This site asks a binder to cover greasy side chains on a surface crowded with positive charge. On the target, the regulatory protein RecX from Candidatus Thiosymbion oneisti, leucines and other small nonpolar residues lie among many arginines and lysines. The designs below are judged in silico, so all structures and binding outcomes are predictions rather than measurements.

Target sequence: MILEPDIGRAALKLLASREHSRGELRRKLCACGYAETEVERLIEDLADRGLVSDRRMAETYVDERVRKGFGPVRIRQELCHRGLAEELIESSLGRSTQEWLAALSKAHDKRFGPGRACDAKARAQRARFLEYRGFPAQLIADFLNGKDEF

Starting binder: SNEEEKEAKISAFIDLLESMKRKQRELIDEAEEEEDSDDFDEDEAAERYSSEYIDKLERAFDRLLEWVKKNQ

Predicted structure:
Amino acid sequence: MILEPDIGRAALKLLASREHSRGELRRKLCACGYAETEVERLIEDLADRGLVSDRRMAETYVDERVRKGFGPVRIRQELCHRGLAEELIESSLGRSTQEWLAALSKAHDKRFGPGRACDAKARAQRARFLEYRGFPAQLIADFLNGKDEF
Amino acid sequence: SNEEEKEAKISAFIDLLESMKRKQRELIDEAEEEEDSDDFDEDEAAERYSSEYIDKLERAFDRLLEWVKKNQ
């Protein structure tokens, strides 16, 4: 299937830009007008050759986003948008609270420095930023309250 | 055999694809760091940076298809 000139080329163009889930490839190739049976055969061939893997995509995506300072709420939404199964999403986000706190702390300190907020307005600004990065509200509150204490 | 050589060429093409994906990832990561924006769109960046890679990949794919056609 990978050597089929039309559908093979279409799939390779998609994969060259980034990783795709099986669901994403199916949706995009069907939208191009390829028959469902032809699309499924291609996806299986790609998977057999290691070019498509939902597990690999989830694992590498989470690792990348965590390293860049994003939290589990946002990463979950991003993985859902990419068509991954709920069970795989939950397992790929399986990190300790300490690991998520470390990612939160890194994102916070890069943006605001290690010092605490000078007033309530600054603290609220930091909380909104960390919420946008996708950290859970309780984790944000615990982190910012900890910085207020000595 | 031609079948063994065909699979070797497919494997080499896949290695090229994976190499381009890694370079694309590096470009996206660098762009995200330079923009330093909460609104960075990774998918838009991937599309922006992929056009040169796509052309090279398509030419390599065409050469592979031509080889297969001649050696069936």
């Amino acid at each position: 299937m990978i050597l089929e000139p039309d559908i093979g080329r279409a799939a390779l163009k998609l994969l060259a830009s980034r990783e795709h889930s099986r669901g994403e490839l199916r949706r995009k190739l069907c939208a191009c007008g390829y028959a469902e049976t032809e699309v499924e055969r291609l996806i299986e061939d790609l998977a057999d050759r290691g070019l498509v893997s939902d597990r690999r995509m989830a694992e590498t995506y989470v690792d990348e986003r965590v390293r860049k300072g994003f939290g589990p709420v946002r990463i979950r939404q991003e993985l859902c948008h990419r068509g991954l199964a709920e069970e795989l999403i939950e397992s790929s986000l399986g990190r300790s609270t300490q690991e998520w706190l470390a990612a939160l702390s890194k994102a916070h300190d890069k943006r605001f420095g290690p010092g605490r907020a000078c007033d309530a307005k600054a603290r609220a600004q930091r909380a909104r930023f960390l919420e946008y990065r996708g950290f859970p509200a309780q984790l944000i509150a615990d982190f910012l309250n900890g910085k207020d204490e000595f | 055999s031609n079948e063994e050589e065909k699979e070797a060429k497919i494997s080499a093409f896949i290695d090229l694809l994976e190499s381009m994906k890694r370079k694309q990832r590096e470009l996206i990561d660098e762009a995200e760091e330079e923009e330093d924006s909460d609104d960075f769109d990774e998918d838009e960046a991937a599309e922006r940076y992929s056009s040169e890679y796509i052309d090279k990949l398509e030419r390599a794919f065409d050469r592979l298809l031509e080889w297969v056609k001649k050696n069936q």

The binder has 72 residues, with two helices joined by an acidic loop. Each design makes changes to the incumbent, the best binder so far, and is compared with it.

## Design 1: positions 18 and 61

Changing glutamate 18 to tyrosine and phenylalanine 61 to lysine sharply reduces predicted binding. In the incumbent, Glu18 of helix 1 only grazes the target's Leu51, while Phe61 of helix 2 lies against its Leu3, Arg9 and Leu12. The variant cannot be placed reliably. A lysine plausibly suits neither those leucines nor the arginine, though the tyrosine may contribute. Both changes are dropped.

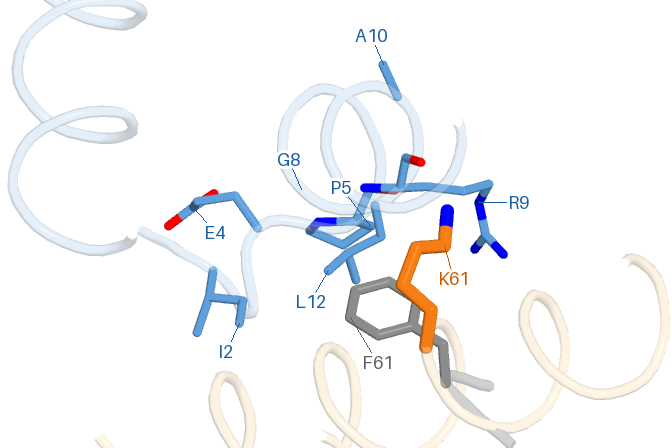
Phenylalanine 61 to lysine, laid onto the incumbent's pose near the target's Pro5, Arg9 and Leu12, with the old side chain gray, the new one orange and target residues blue. These views use one predicted model apiece and draw its polar contacts as dashes; a bond that most other predictions lack is treated as absent in the text.

## Design 2: positions 17 and 54

With leucine 17 to isoleucine and isoleucine 54 to asparagine, predicted binding is much weaker. Leu17 in helix 1 originally meets the target's Ala16 and Leu51, and Ile54 in helix 2 rests on its Lys13. The variant has no trustworthy pose, so the contacts cannot explain the loss, and the incumbent stays.

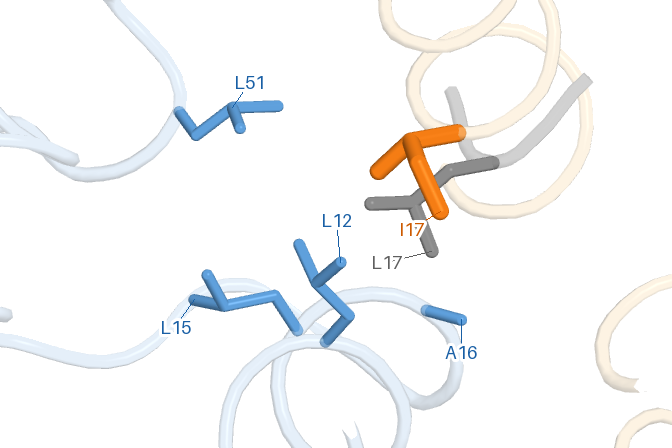
Leucine 17 to isoleucine, beside the target's Leu12, Leu15, Ala16 and Leu51.

## Design 3: positions 14 and 65

Isoleucine 14 to phenylalanine and leucine 65 to phenylalanine leave predicted binding greatly reduced. Phe14 keeps the target's Arg49 and Leu51 and adds Ile2, but Phe65 retains only Pro5, giving up Leu3. The binder's Ile10 also parts from the target's Arg49. Despite new contacts elsewhere, the rings may be too bulky to settle as the aliphatic side chains do. Neither is kept.

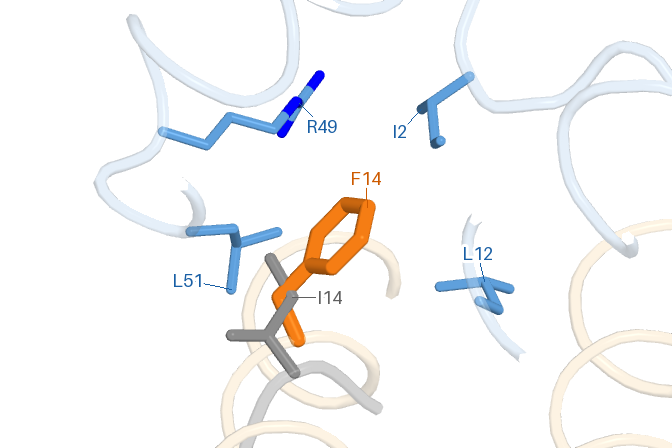
Isoleucine 14 to phenylalanine, with the target's Ile2, Leu12, Arg49 and Leu51.

## Design 4: positions 10 and 24

This design changes isoleucine 10 to leucine and glutamine 24 to tyrosine, both in helix 1, and predicted binding is far weaker. Leu10 touches the target's Leu3 and Arg49 as isoleucine does, and Tyr24 settles against Ser17, which glutamine only brushes. The binder's Ile54 loses the target's Lys13, but such small shifts do not account for the drop. The incumbent remains.

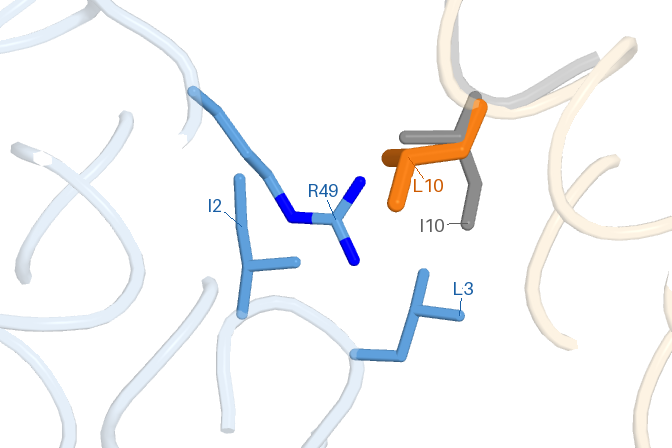
Isoleucine 10 to leucine, near the target's Ile2, Leu3 and Arg49.

## Design 5: positions 13 and 50

Phenylalanine 13 to isoleucine, paired with serine 50 to threonine, reduces predicted binding by a wide margin. In the incumbent, Phe13 covers the target's Leu12 and Ser50 sits against its Ser17. No dependable binding mode emerges for the variant. Isoleucine may lack the ring's reach, or threonine's extra methyl may crowd a close approach. The pair is discarded.

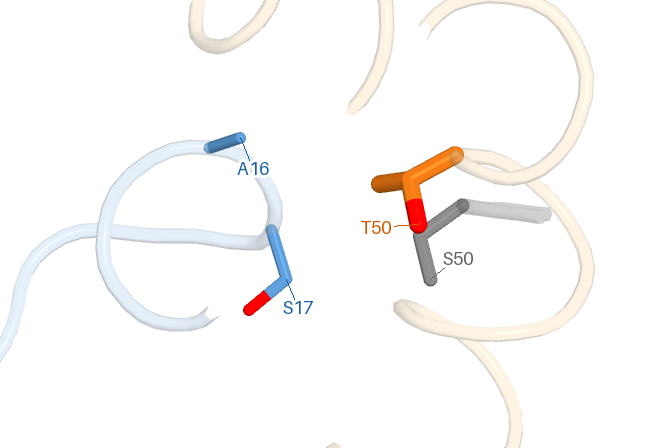
Serine 50 to threonine, next to the target's Ala16 and Ser17.

## Design 6: positions 62 and 64

Near the end of helix 2, aspartate 62 to histidine and leucine 64 to isoleucine make predicted binding much weaker. Asp62 forms a salt bridge with the target's Arg9, whereas His62 finds no lasting partner. Ile64 preserves the contact with the target's Leu3. The missing negative charge is the likelier cause, although it is not tested alone. The incumbent is retained.

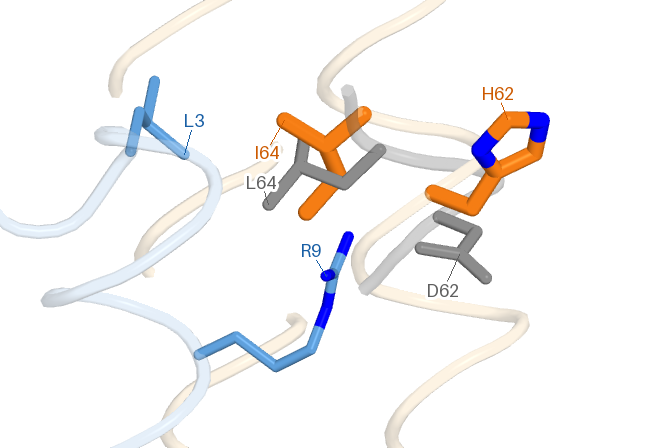
Aspartate 62 to histidine and leucine 64 to isoleucine, with the target's Leu3 and Arg9.

## Design 7: positions 32 and 61

After glutamate 32 to leucine and phenylalanine 61 to glutamate, predicted binding is heavily reduced. The variant's placement is uncertain, but leucine cannot make the salt bridges that Glu32, in helix 1, forms with the target's Arg65 and Lys68. Glu61, meanwhile, puts a charge where a ring covered the target's Leu3 and Leu12. Either could be costly, and both are left behind.

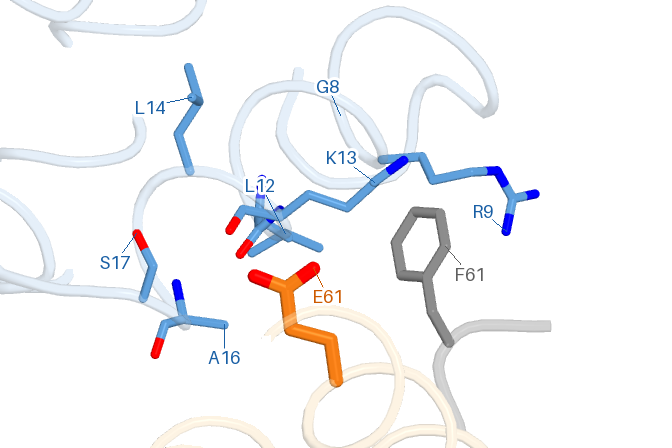
Phenylalanine 61 to glutamate, laid onto the incumbent's pose near the target's Arg9, Leu12 and Lys13.

## Design 8: positions 7 and 65

Glutamate 7 to aspartate and leucine 65 to glutamate give far weaker predicted binding. Asp7, a methylene shorter, loses helix 1's salt bridge to the target's Arg49. Glu65 pairs with the target's Arg9 but abandons Leu3 and Pro5. The new ion pair apparently cannot repay these combined losses, and the incumbent stands.

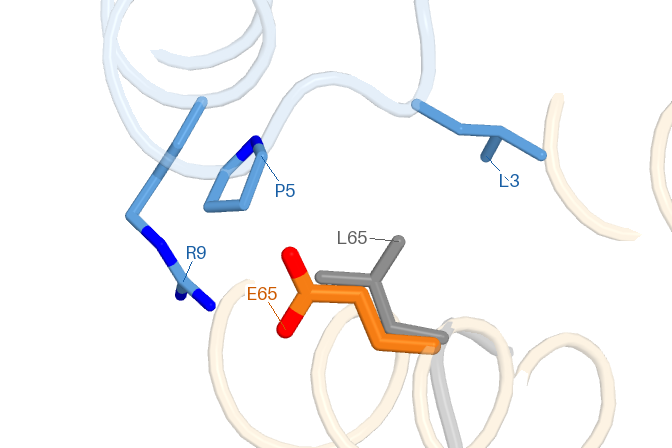
Leucine 65 to glutamate, with the target's Leu3, Pro5 and Arg9.

## Design 9: positions 17 and 61

Combining leucine 17 to isoleucine with phenylalanine 61 to valine greatly reduces predicted binding. The variant lacks a convincing pose, so the fate of position 17's contacts with the target's Ala16 and Leu51 is unknown. Valine is nonpolar, but probably too short to span the target's Leu3, Arg9 and Leu12 as Phe61 does. Neither change is adopted here.

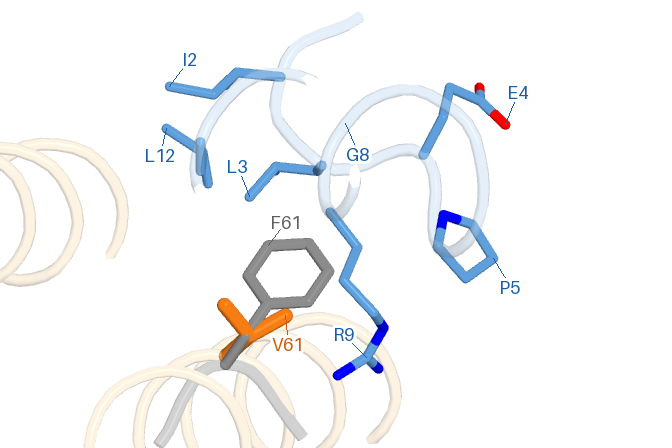
Phenylalanine 61 to valine, near the target's Leu3, Pro5, Arg9 and Leu12.

## Design 10: positions 6 and 61

With lysine 6 to tyrosine and phenylalanine 61 to glutamine, predicted binding is again much weaker. Position 6 stays peripheral, skimming the target's Arg49 instead of Leu3. Gln61 keeps the target's Arg9 and Leu12 and hydrogen bonds to the Ile2 backbone, but lets go of Leu3. The binder's Leu65 also loses the target's Pro5. A hydrogen bond seems a poor substitute for the ring's nonpolar coverage, and the design is set aside.

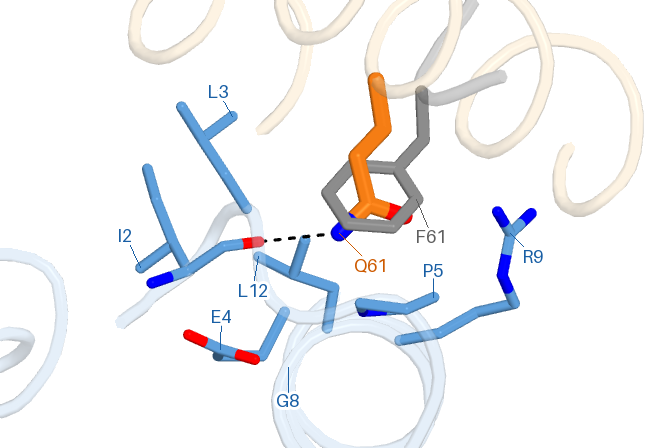
Phenylalanine 61 to glutamine, with the target's Ile2, Leu3, Arg9 and Leu12.

## Design 11: positions 46 and 62

Alanine 46 to glutamate and aspartate 62 to asparagine, both in helix 2, strongly reduce predicted binding. Ala46 makes only glancing contact with the target's Ser17, while Asp62 pairs with its Arg9. The variant's pose is unresolved. Asparagine keeps aspartate's shape without its charge, echoing design 6, but the added glutamate could also be responsible. The incumbent holds.

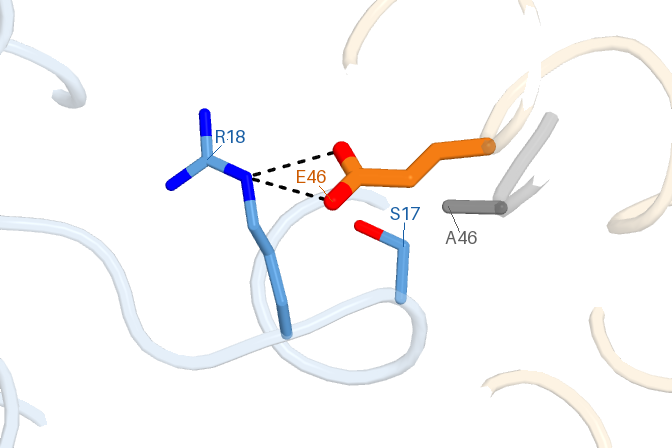
Alanine 46 to glutamate, beside the target's Ser17 and Arg18.

## Design 12: positions 40 and 64

Changing phenylalanine 40 to histidine and leucine 64 to methionine leaves predicted binding far weaker. Loop position 40 has no persistent target contact either way. Met64 only brushes the target's Leu3, which leucine meets firmly, and the binder's Phe61 loses Leu3 too. The binder's Asp43 also gives up its bridge to the target's Arg82. Poorer coverage of Leu3 may explain part of the decline. Both changes are rejected.

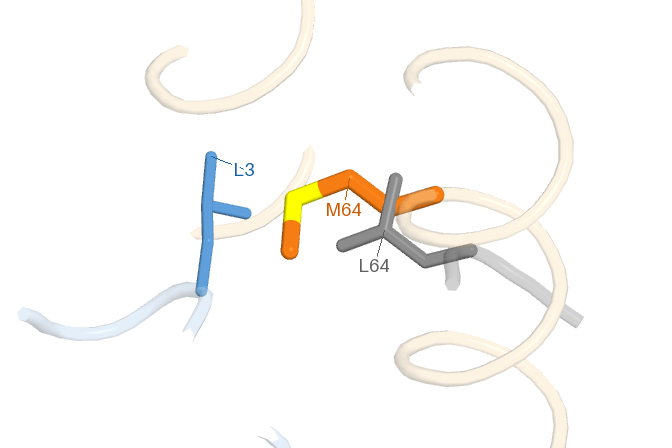
Leucine 64 to methionine, next to the target's Leu3.

## Design 13: positions 37 and 46

Serine 37 to aspartate and alanine 46 to isoleucine improve predicted binding. Ile46 reaches the target's Ser17 and Arg18, where alanine hardly touches Ser17. Loop position 37 still has no stable contact, though its new charge may suit the basic surroundings. The binder's Leu17 trades the target's Leu51 for Leu12, and its Asp43 loses the bridge to Arg82. Filling space at position 46 is the more visible explanation, but is not isolated. This design becomes the incumbent.

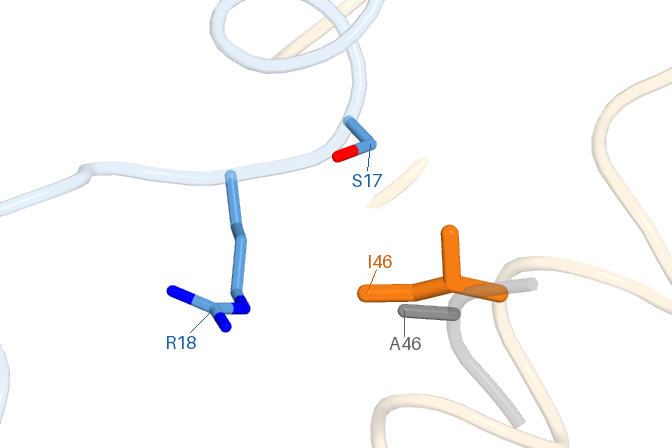
Alanine 46 to isoleucine, beside the target's Ser17 and Arg18.

## Design 14: positions 17 and 58

Leucine 17 to isoleucine and glutamate 58 to aspartate yield stronger predicted binding. Ile17 keeps the target's Leu12 and Ala16 and recovers Leu51. In helix 2, Glu58 pairs only with the target's Lys13, whereas Asp58 bridges to Arg9 as well. The binder's Met20 also gains the target's Ala16. Since Ile17 appears in designs 2 and 9, its value probably depends on the accompanying residues. Both changes carry forward.

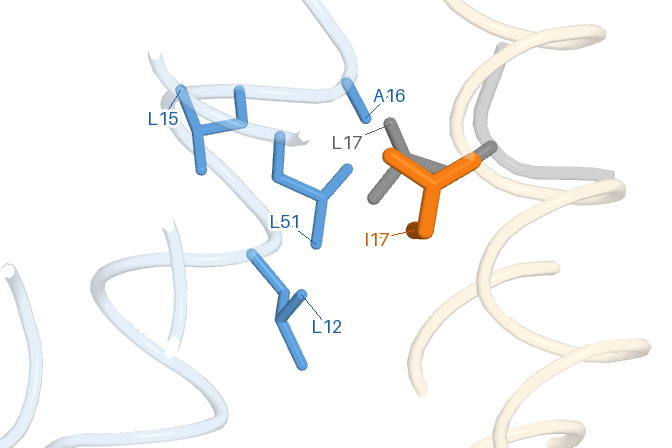
Leucine 17 to isoleucine, with the target's Leu12, Leu15, Ala16 and Leu51.

## Design 15: positions 24 and 54

With glutamine 24 to tyrosine and isoleucine 54 to asparagine, predicted binding is improved. Tyr24 covers the target's Ala16 and Ser17, where glutamine meets only Ser17, while the binder's Tyr53 withdraws from both. Asn54 rests on the target's Lys13 as isoleucine does. The ring may suit this patch of small side chains, but these changes appear in designs 4 and 2, respectively, with the opposite result, so context evidently matters. This is the new incumbent.

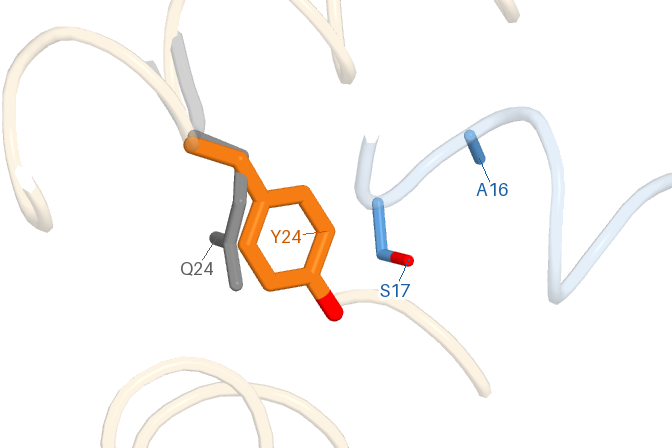
Glutamine 24 to tyrosine, near the target's Ala16 and Ser17.

## Design 16: positions 21 and 46

Lysine 21 to tryptophan and isoleucine 46 to threonine sharply reduce predicted binding. Trp21, in helix 1, gains the target's Leu15 and Leu51 and hydrogen bonds to the Leu15 backbone, but loses the salt bridge with Glu19 and a backbone hydrogen bond with Ala16. Thr46 keeps the target's Ser17 but not Arg18. Farther off, the binder's Glu32 loses its bridge to the target's Arg65. The added bulk seems not to offset these losses, and neither change is kept.

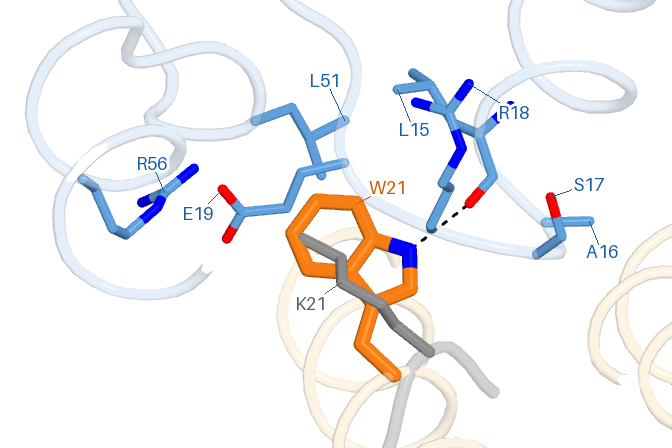
Lysine 21 to tryptophan, with the target's Leu15, Ala16, Arg18, Glu19 and Leu51.

## The resulting binder

Design 15 is the best overall, with a confidently modelled interface and far stronger predicted binding than the start. It carries Ile17, Tyr24, Asp37, Ile46, Asn54 and Asp58.

Final binder: SNEEEKEAKISAFIDLIESMKRKYRELIDEAEEEEDDDDFDEDEAIERYSSEYNDKLDRAFDRLLEWVKKNQ

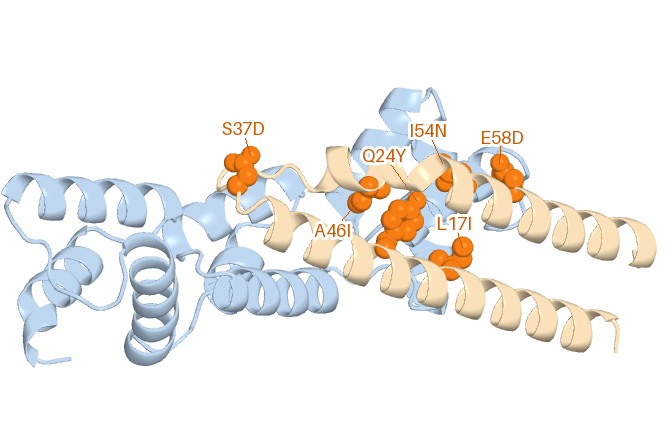
The whole final complex, with the target pale blue, the binder pale orange and side chains that differ from the start as orange spheres.

## What this target wants

The predictions favor close nonpolar coverage of the target's Leu3, Pro5, Leu12 and Leu51. The binder supplies it with rings at Phe13 and Phe61 and aliphatic side chains at Ile10, Ile14, Ile17, Leu57, Leu64 and Leu65. Its Tyr24 and Ile46 extend that coverage across the target's Ala16 to Arg18.

Around this patch, they favor acids that reach the target's basic residues: Glu7 for Arg49, Asp58 and Asp62 for Arg9, Glu32 for Arg65 and Lys68, and Asp38 for Arg111 and Arg133. The binder's Lys21 supplies the opposite charge for the target's Glu19.

They disfavor replacing the binder's Phe61 with something small, polar or charged, neutralizing Asp62, shortening Glu7, or putting rings at positions 14, 21 and 65. Because every change comes with a partner, these preferences are inferences, and the same side chain can fare differently in another background.